Reading a nanobody against a bacterial acetyltransferase, swap by swap

The target was a ribosomal-protein-serine acetyltransferase from Bacillales, an enzyme that transfers acetyl groups; the chain used may be one domain of it. The binder was a nanobody of 120 residues. Both are numbered sequentially along the chains shown.

Target sequence: MSENAQGNGIITKCIQSLTRYLFDEMKLNRIEIQCAAGNTKSIKVPERLGFTAEGIKKDGQWLHDHYEDIVIYSLLEKDWRKMFGNL

Starting nanobody, the first parent sequence: QVQLQESGGGLVQAGGSLRLSCAASGSLFRLLDVGWYRQAPGKEREQVAGISSSGTPNYADSVKGRFTISRDNDTVYLQMNSLKPEDTAVYYCAADFYFGDLGHLQLIYWGQGTQVTVSS

The predicted pose of the binder on its target:
Amino acid sequence: MSENAQGNGIITKCIQSLTRYLFDEMKLNRIEIQCAAGNTKSIKVPERLGFTAEGIKKDGQWLHDHYEDIVIYSLLEKDWRKMFGNL
Amino acid sequence: QVQLQESGGGLVQAGGSLRLSCAASGSLFRLLDVGWYRQAPGKEREQVAGISSSGTPNYADSVKGRFTISRDNDTVYLQMNSLKPEDTAVYYCAADFYFGDLGHLQLIYWGQGTQVTVSS
Repeated sequence: MSENAQGNGIITKCIQSLTRYLFDEMKLNRIEIQCAAGNTKSIKVPERLGFTAEGIKKDGQWLHDHYEDIVIYSLLEKDWRKMFGNL
Repeated sequence: QVQLQESGGGLVQAGGSLRLSCAASGSLFRLLDVGWYRQAPGKEREQVAGISSSGTPNYADSVKGRFTISRDNDTVYLQMNSLKPEDTAVYYCAADFYFGDLGHLQLIYWGQGTQVTVSS
């Protein structure tokens, strides 16, 4: 059993930290998160962090024995900075 | 100011070779999985090769045996040999972090792209 059973909370914090690094240190303008369309817990993470769903990649990922649709989320540096600031 | 920077594209005759580079600075780049993708006019973007942070490569069947992906700390390379006109596309470098505890989240950055044109 995992000591950190709060998986979405921990994953959200990890992605927040990684996003700050990508925007502040690597100076990226735009980042994307791709999630399987059927994973309803995972799609809440980009939504919570202010990402915008831009589309669906039909049959976008092969998983062992079938293809899955992929939702594409994006976030621009300027929008991220407005929401979370320079704290 | 550091971004992912693709380079090495150009015009080449069929049968020729090109070497693409994807460079970035930053302490985390060596920890990211990196892929080369391409998009031809009127087609969807497809992955042609990837390399894990530990250096393990993978290839699409359409390029296996002709393309070789490799990396050092700051740069990922795509050596493209025996080029064919159907390899004509804009090539993109993307880095991602696969966070597998929930199994399905990848954080992907897309580069600017570099044009490869293979004439017959």

The site took in target helix residues from Asn8 to Met26, the loop Lys27 to Asn29, and the strand Arg30 to Ala36. Asn39, the stretch Ser42 to Pro46, Gln61 and Ile70 completed it. Much of this surface is apolar, with polar residues such as Glu32 and Asn39 among the greasy ones. The starting nanobody had no binding pose that could be modelled with confidence.

All structures and binding outcomes described here were computed; none was measured.

1. The first mutant carried S27L + L28P in CDR1 and L102F + L105P in CDR3. It was predicted to be a weaker binder than the parent sequence, which therefore stayed in place. Neither version had a dependable pose, so contacts could not explain the result. Proline restricts the backbone, and two new prolines may have disturbed the loops, but the four swaps were never separated.

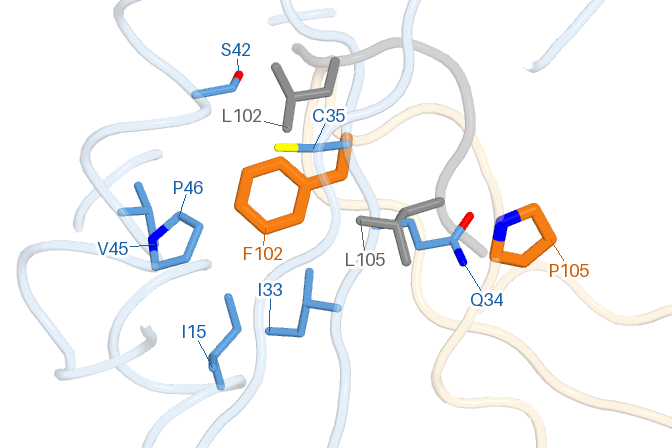
Close-up of L102F and L105P, with the old binder laid onto the new pose: old side chains gray, new ones orange, and target residues, including Ile15, Ile33, Cys35 and Val45, blue. In every panel, a dashed line is a polar contact in that particular model; the text goes by what most predictions agree on, which may be fewer bonds.

2. The next mutant had one swap, L105F, in the middle of CDR3. Judged against the parent sequence, its effect on predicted binding was a reduction, and Leu105 was kept. Phenylalanine is larger than leucine and aromatic, but with no reliable pose before or after, the contacts gave no reason for the loss.

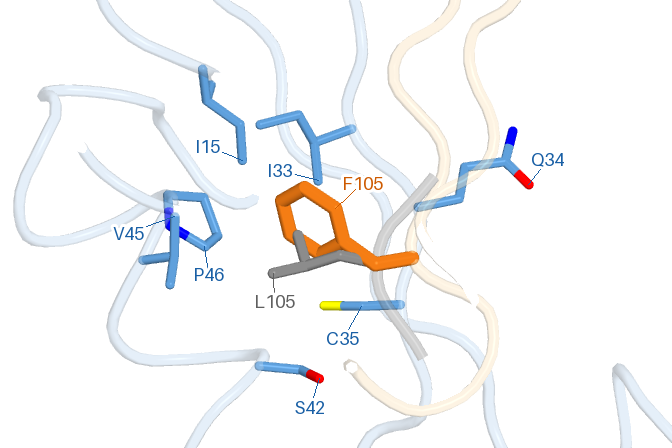
Close-up of L105F with target residues Ile15, Ile33, Cys35, Val45 and Pro46.

3. D101S, also in CDR3, replaced a charged side chain with a small, neutral one. By prediction this mutant outperformed the parent sequence, and Ser101 was carried forward. Asp101 had no trustworthy contacts to compare; Ser101 made only a slight contact with the target's Ile11. A plausible reason is that removing a negative charge suited an apolar neighbor.

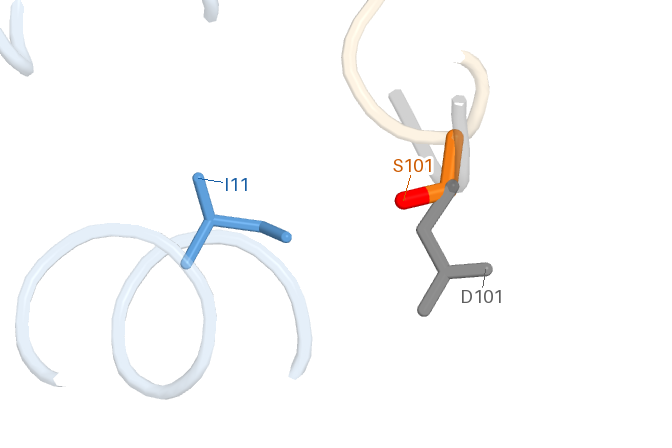
Close-up of D101S with target residue Ile11.

4. H104Y + L105F changed two neighbors in CDR3. With them, the predicted affinity rose by a large margin, and the pair entered the parent sequence. His104 had lightly touched the target's Gln34, Gln61 and Leu63. Tyr104 packed against Cys35, Gln61 and Ile70, and its backbone hydrogen-bonded with that of Ala36. Leu105 had already rested on Ile15, Ile33, Cys35 and Val45; Phe105 kept all four and added Ser42 and Pro46. Elsewhere, the binder's Phe99 lost its contact with Ile11. The larger aromatic surface probably helped, though the pair cannot be split: L105F alone had lost ground in an earlier parent.

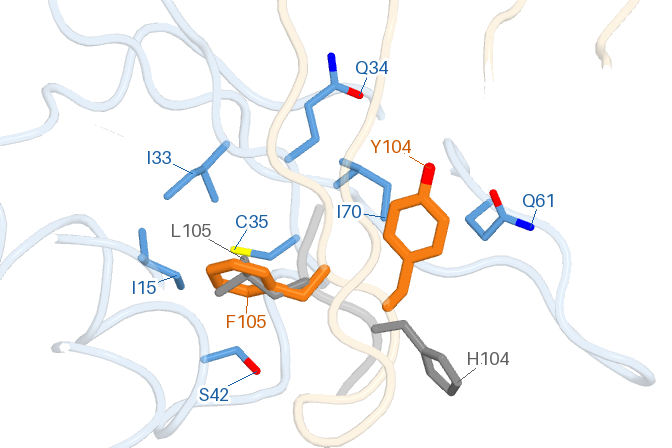
Close-up of L105F and H104Y with target residues including Ile15, Ile33, Cys35, Gln61 and Ile70.

5. Y104F + I108L came next, both in CDR3. This mutant was predicted to be no different from the parent sequence in binding, so neither swap was adopted. Phe104 kept Tyr104's contacts with Cys35, Gln61 and Ile70 and its backbone bond with Ala36, and added Gln34. Leu108 kept the backbone bond with the target's Glu32 and the packing on Gln34, while also packing on Glu32. Phe99 regained Ile11, and Leu107 reached Leu18. The likely reading is that the ring at 104 mattered more than its hydroxyl, unless the two swaps offset each other.

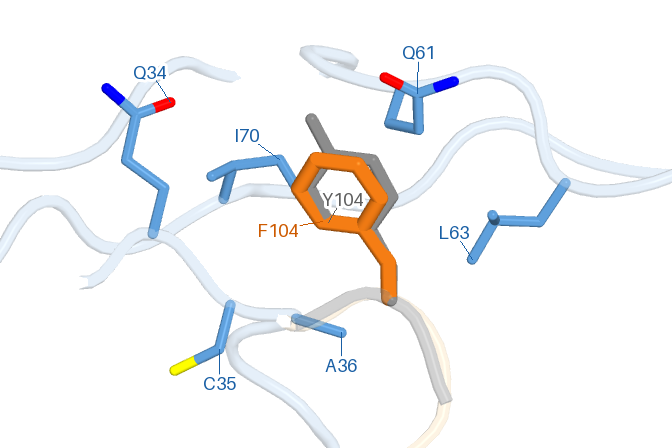
Close-up of Y104F with target residues including Cys35, Ala36, Gln61 and Ile70.

6. L28D + F97L joined a CDR1 swap to one at the start of CDR3. Against the parent sequence, the effect on predicted binding was a large reduction, and both were dropped. Leu28 had packed on the target's Tyr21 and Phe97 on Leu18; the mutant had no pose firm enough to show what replaced those contacts. A charged aspartate probably fitted poorly beside Tyr21, but the share owed to each swap is unknown.

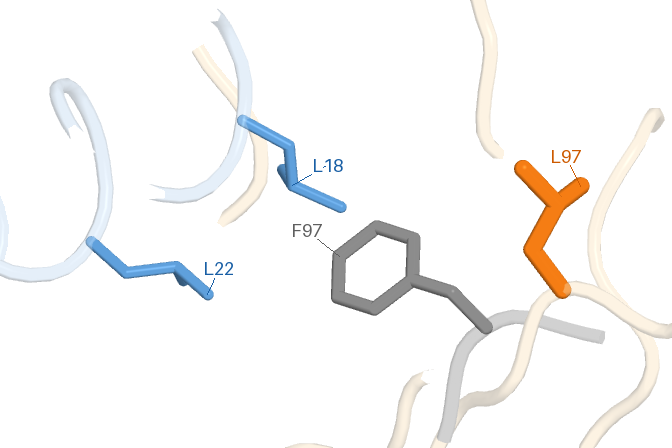
Close-up of F97L with target residues Leu18 and Leu22.

7. S54G + S101F + Y104H + F105L touched CDR2 once and CDR3 three times, returning 104 and 105 to their starting residues. The mutant underperformed the parent sequence by a wide margin in the predictions and was set aside. Ser54 had no lasting contact to lose, and Ser101 only a slight one with Ile11. Tyr104 and Phe105, however, had covered a stretch of target from Ile15 to Ile70, and no reliable pose remained. Losing aromatic surface at both positions is the likeliest reason, although four swaps came together.

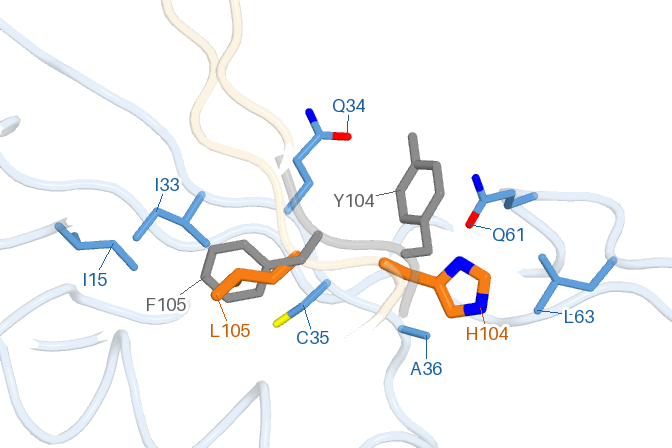
Close-up of F105L and Y104H with target residues including Ile15, Ile33, Cys35, Ala36 and Gln61.

8. F97V + F105R + Q106D + L107W rewrote much of CDR3. With these swaps the predicted affinity fell sharply, and the parent sequence stood. It had used Phe97 on the target's Leu18, Phe105 on the apolar group around Ile33 and Val45, a backbone bond between Gln106 and Gln34, and Leu107 on Leu22, Ile31 and Ile33. None of this could be placed with confidence in the mutant. Arginine's charge probably suited the Phe105 site badly, but the swaps were not isolated.

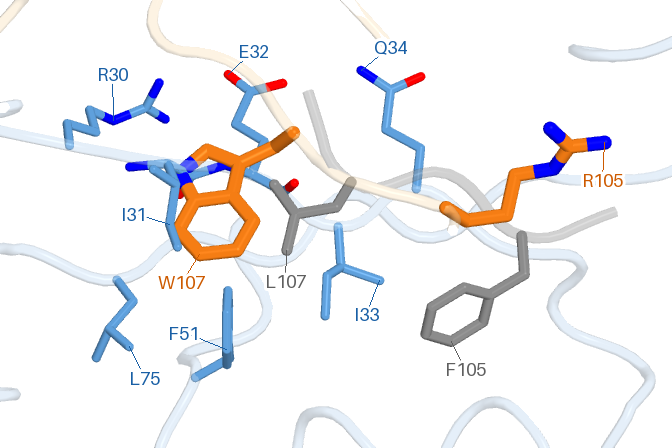
Close-up of F105R and L107W, with the variant laid onto the earlier design's pose, and target residues including Ile31, Glu32, Ile33 and Gln34.

9. L28I + L32A in CDR1, S54R in CDR2 and G100E in CDR3 made up the next mutant. It was predicted to be a stronger binder than the parent sequence, and all four swaps were carried forward. Leu28 had packed on the target's Tyr21; Ile28 packed on Leu18, Tyr21 and Met26. The other three positions had no stable contact before or after. Wider apolar contact at 28 may have contributed, but the contacts cannot rule out a part for the others.

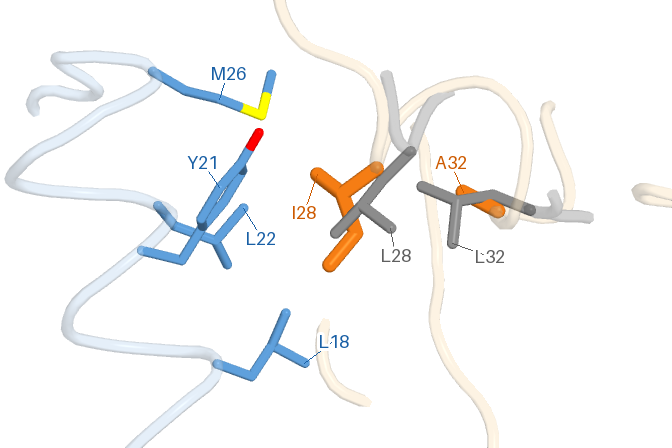
Close-up of L28I and L32A with target residues Leu18, Tyr21, Leu22 and Met26.

10. F99I + L102N + Q106Y + L107N changed four CDR3 positions. The effect on predicted binding was a large reduction from the parent sequence, which was retained. There, Phe99 packed on Ile15, Leu102 on Ile11, and Leu107 on Ile31 and Ile33. Leu102's backbone also hydrogen-bonded to Asn39 and Ser42, and Gln106's to the backbone of Gln34. No dependable pose survived. Putting polar asparagine in place of two leucines probably weakened the apolar contact, though the blame cannot be divided.

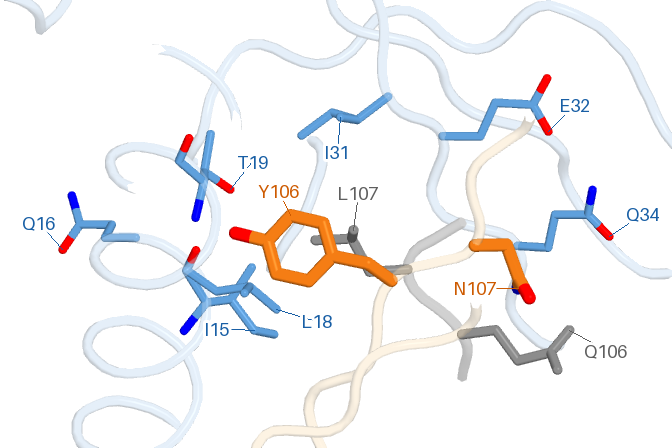
Close-up of Q106Y and L107N, with the variant laid onto the earlier design's pose, and target residues including Ile15, Leu18, Ile31 and Gln34.

11. G26M placed a long side chain at the start of CDR1. This mutant underperformed the parent sequence in the predictions, and Gly26 stayed. Gly26 had only grazed the target's Tyr21, whereas the new methionine packed on both Tyr21 and the target's own Met26. The added contacts do not explain the loss. Glycine allows backbone shapes that other residues resist, so strain in the loop is one possibility.

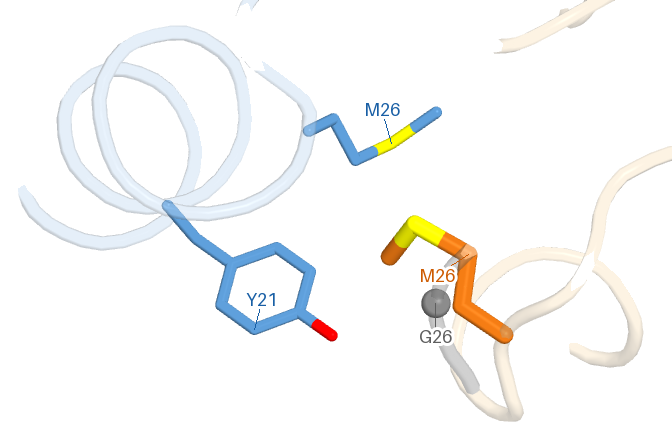
Close-up of G26M with target residues Tyr21 and Met26.

12. N58I swapped a polar residue for an apolar one in CDR2. With it, the predicted affinity stayed about where it was, and Asn58 was kept. Neither side chain had a lasting contact with the target, which probably explains why the change in polarity counted for little.

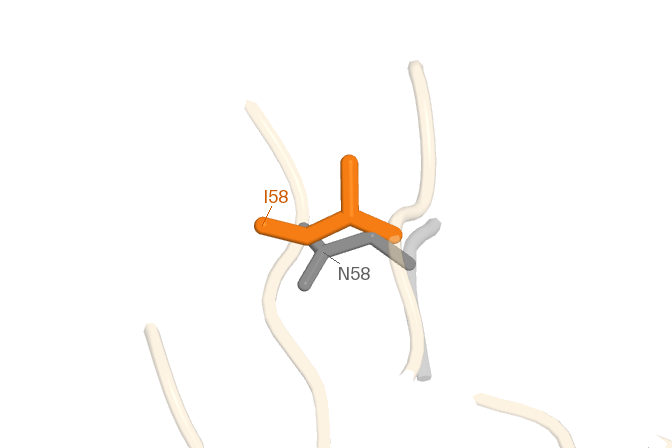
Close-up of N58I, with no target residue close enough to be drawn.

13. L102R + Q106P + L107V + Y109N again spread four swaps along CDR3. The mutant was predicted to be a far weaker binder than the parent sequence, and none was kept. At stake were Leu102's contacts with Ile11, Asn39 and Ser42, Gln106's backbone bond with Gln34, Leu107's packing on Ile31 and Ile33, and Tyr109's on the target's Leu22, Met26 and Leu28. The mutant gave no confident pose. Proline is poorly suited to backbone hydrogen bonding, a likely problem at 106, but only one of four changes.

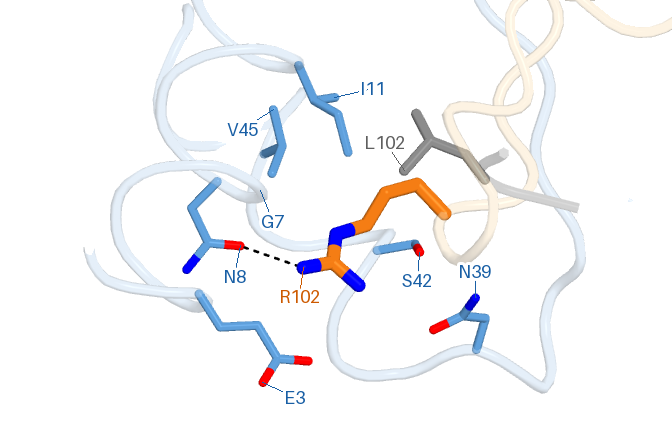
Close-up of L102R with target residues including Asn8, Ile11, Asn39 and Ser42.

14. F99I + L102G trimmed two CDR3 side chains. Its effect on predicted binding, judged against the parent sequence, was a large reduction, and both were rejected. Phe99 had packed on Ile15; Ile99 made only light contact with Ile11, Cys14, Ile15 and Leu18. Gly102 lost Leu102's packing on Ile11 and its bonds to Asn39 and Ser42. The binder's Glu100 took up all three of those partners, while Phe105 let go of Val45. The smaller apolar surface probably cost more than Glu100 returned, with the two swaps still unseparated.

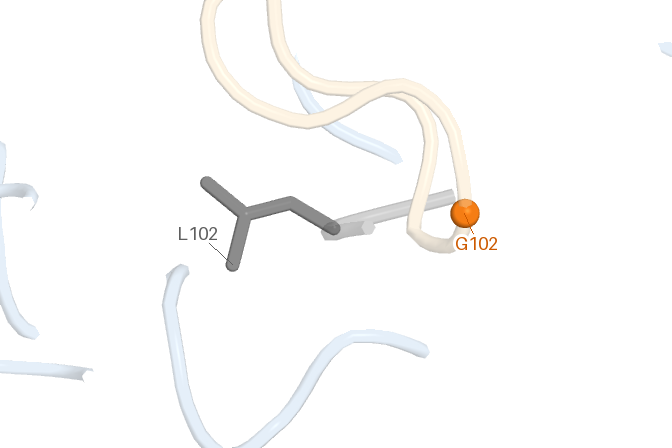
Close-up of L102G, with the old binder laid onto the new pose and no target residue close enough to be drawn.

15. F97L + L102R tested two more CDR3 swaps. The mutant fell far short of the parent sequence by prediction, and neither was kept. Leu97 still packed on Leu18, as Phe97 had. Arg102 gave up Ile11, Asn39 and Ser42 for slight contact with Leu63 and His64. Glu100 gained a hydrogen bond to Ser42, and Leu107 gained packing on Leu22. Replacing an apolar side chain with a charged one at 102 is the likelier cause, though F97L may have contributed.

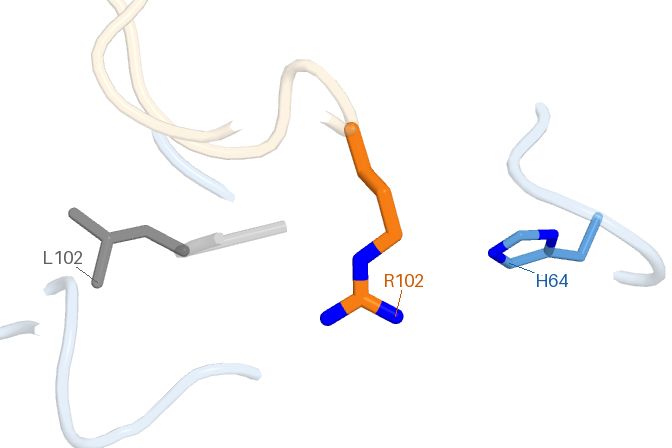
Close-up of L102R, with the old binder laid onto the new pose, and target residue His64.

16. Y104L + F105Y returned to the neighboring pair in CDR3. With these swaps the predicted affinity dropped steeply, and Tyr104 and Phe105 remained. Tyr104 had packed on Cys35, Gln61 and Ile70 and paired its backbone with Ala36; Phe105 had covered Ile15, Ile33, Cys35, Ser42, Val45 and Pro46. The mutant's pose was too uncertain to compare. Losing the ring at 104 and adding a polar hydroxyl at 105 may both have hurt.

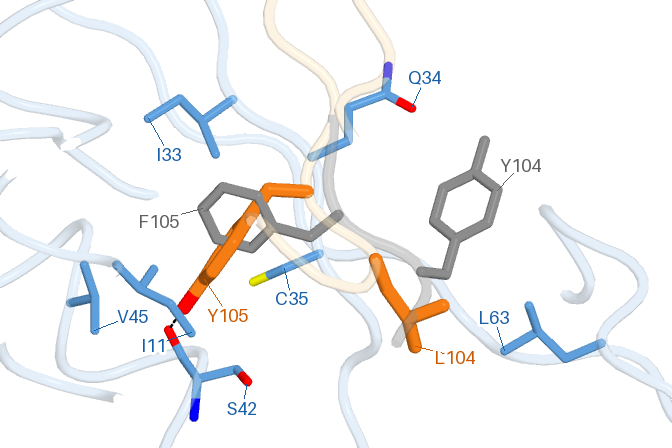
Close-up of F105Y and Y104L with target residues including Ile33, Gln34, Cys35, Ser42 and Val45.

17. Y109N stood alone, near the end of CDR3. This mutant was predicted to be a much weaker binder than the parent sequence, and Tyr109 was kept. Tyr109 had packed on the target's Leu22, Met26 and Leu28; Asn109 held Leu22 and Leu28 but lost Met26. Leu107 also lost Ile31. Asparagine is smaller, more polar and has no ring, which probably suited this apolar group less well. Here the loss belonged to a single swap.

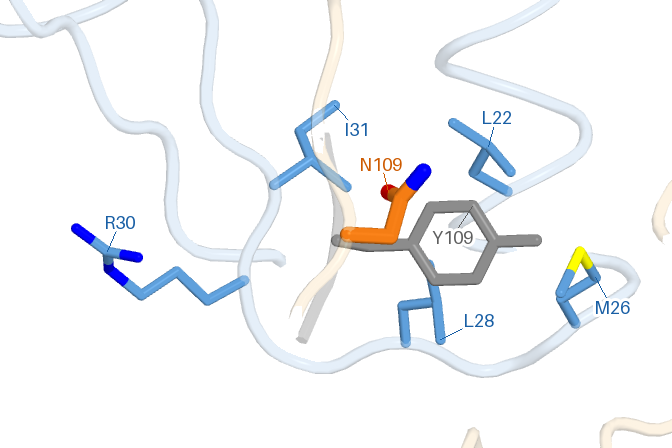
Close-up of Y109N with target residues including Leu22, Met26, Leu28 and Ile31.

18. S101H revisited the CDR3 position next to Glu100. Its effect on predicted binding was neutral against the parent sequence, and Ser101 stayed. Serine had made slight contact with Ile11, while histidine packed on it more fully. That extra contact brought no predicted gain, and the contacts do not show why.

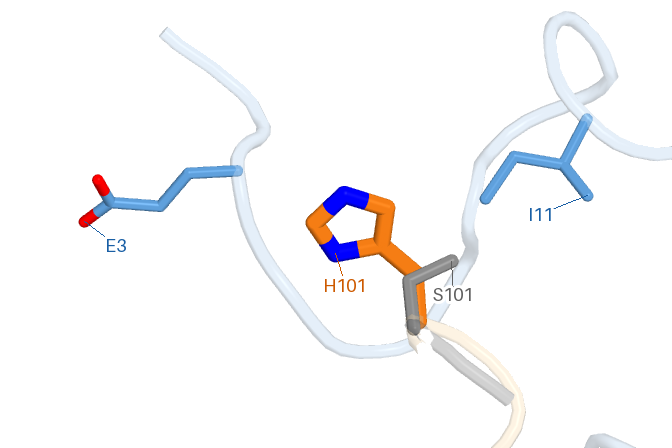
Close-up of S101H with target residues Glu3 and Ile11.

The best design overall was the one carrying D101S, H104Y + L105F, and L28I + L32A + S54R + G100E. It was predicted to bind far better than the starting nanobody, with a confidently modelled interface.

Final nanobody: QVQLQESGGGLVQAGGSLRLSCAASGSIFRLADVGWYRQAPGKEREQVAGISSRGTPNYADSVKGRFTISRDNDTVYLQMNSLKPEDTAVYYCAADFYFESLGYFQLIYWGQGTQVTVSS

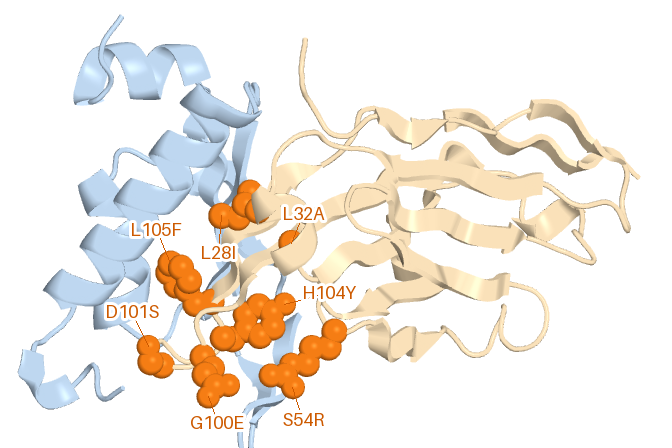
The whole final complex, with the target pale blue, the binder pale orange, and the side chains that differ from the start shown as orange spheres.

What did this target want from a binder? The predictions favored a CDR3 that set apolar and aromatic side chains on the target's greasy surface while its backbone paired with the strand. Backbone bonds from 104, 106 and 108 met Ala36, Gln34 and Glu32.

At 104, an aromatic residue was favored: tyrosine served well and phenylalanine seemed tolerated, while histidine and leucine appeared in losing combinations. At 105, phenylalanine was favored alongside Tyr104, but not by itself in the starting design. Tyr109 had the clearest support, since its replacement was tested alone. Leu102 and Leu107 looked worth keeping, as did Phe97 and Phe99, though swaps there always came in company.

In CDR1, an apolar residue at 28 was favored, with isoleucine in the best design, and Gly26 was better left alone. Position 101 did better without aspartate's charge, and serine and histidine were equivalent there. Position 58 tolerated a change, consistent with its lack of contact.

The predictions advised against placing charged or strongly polar side chains where 102, 105 and 109 meet apolar target residues, and gave reason for caution with proline in CDR3. They also carried a warning: G26M and S101H both added contact without improving predicted binding, so a fuller interface was not always a better one.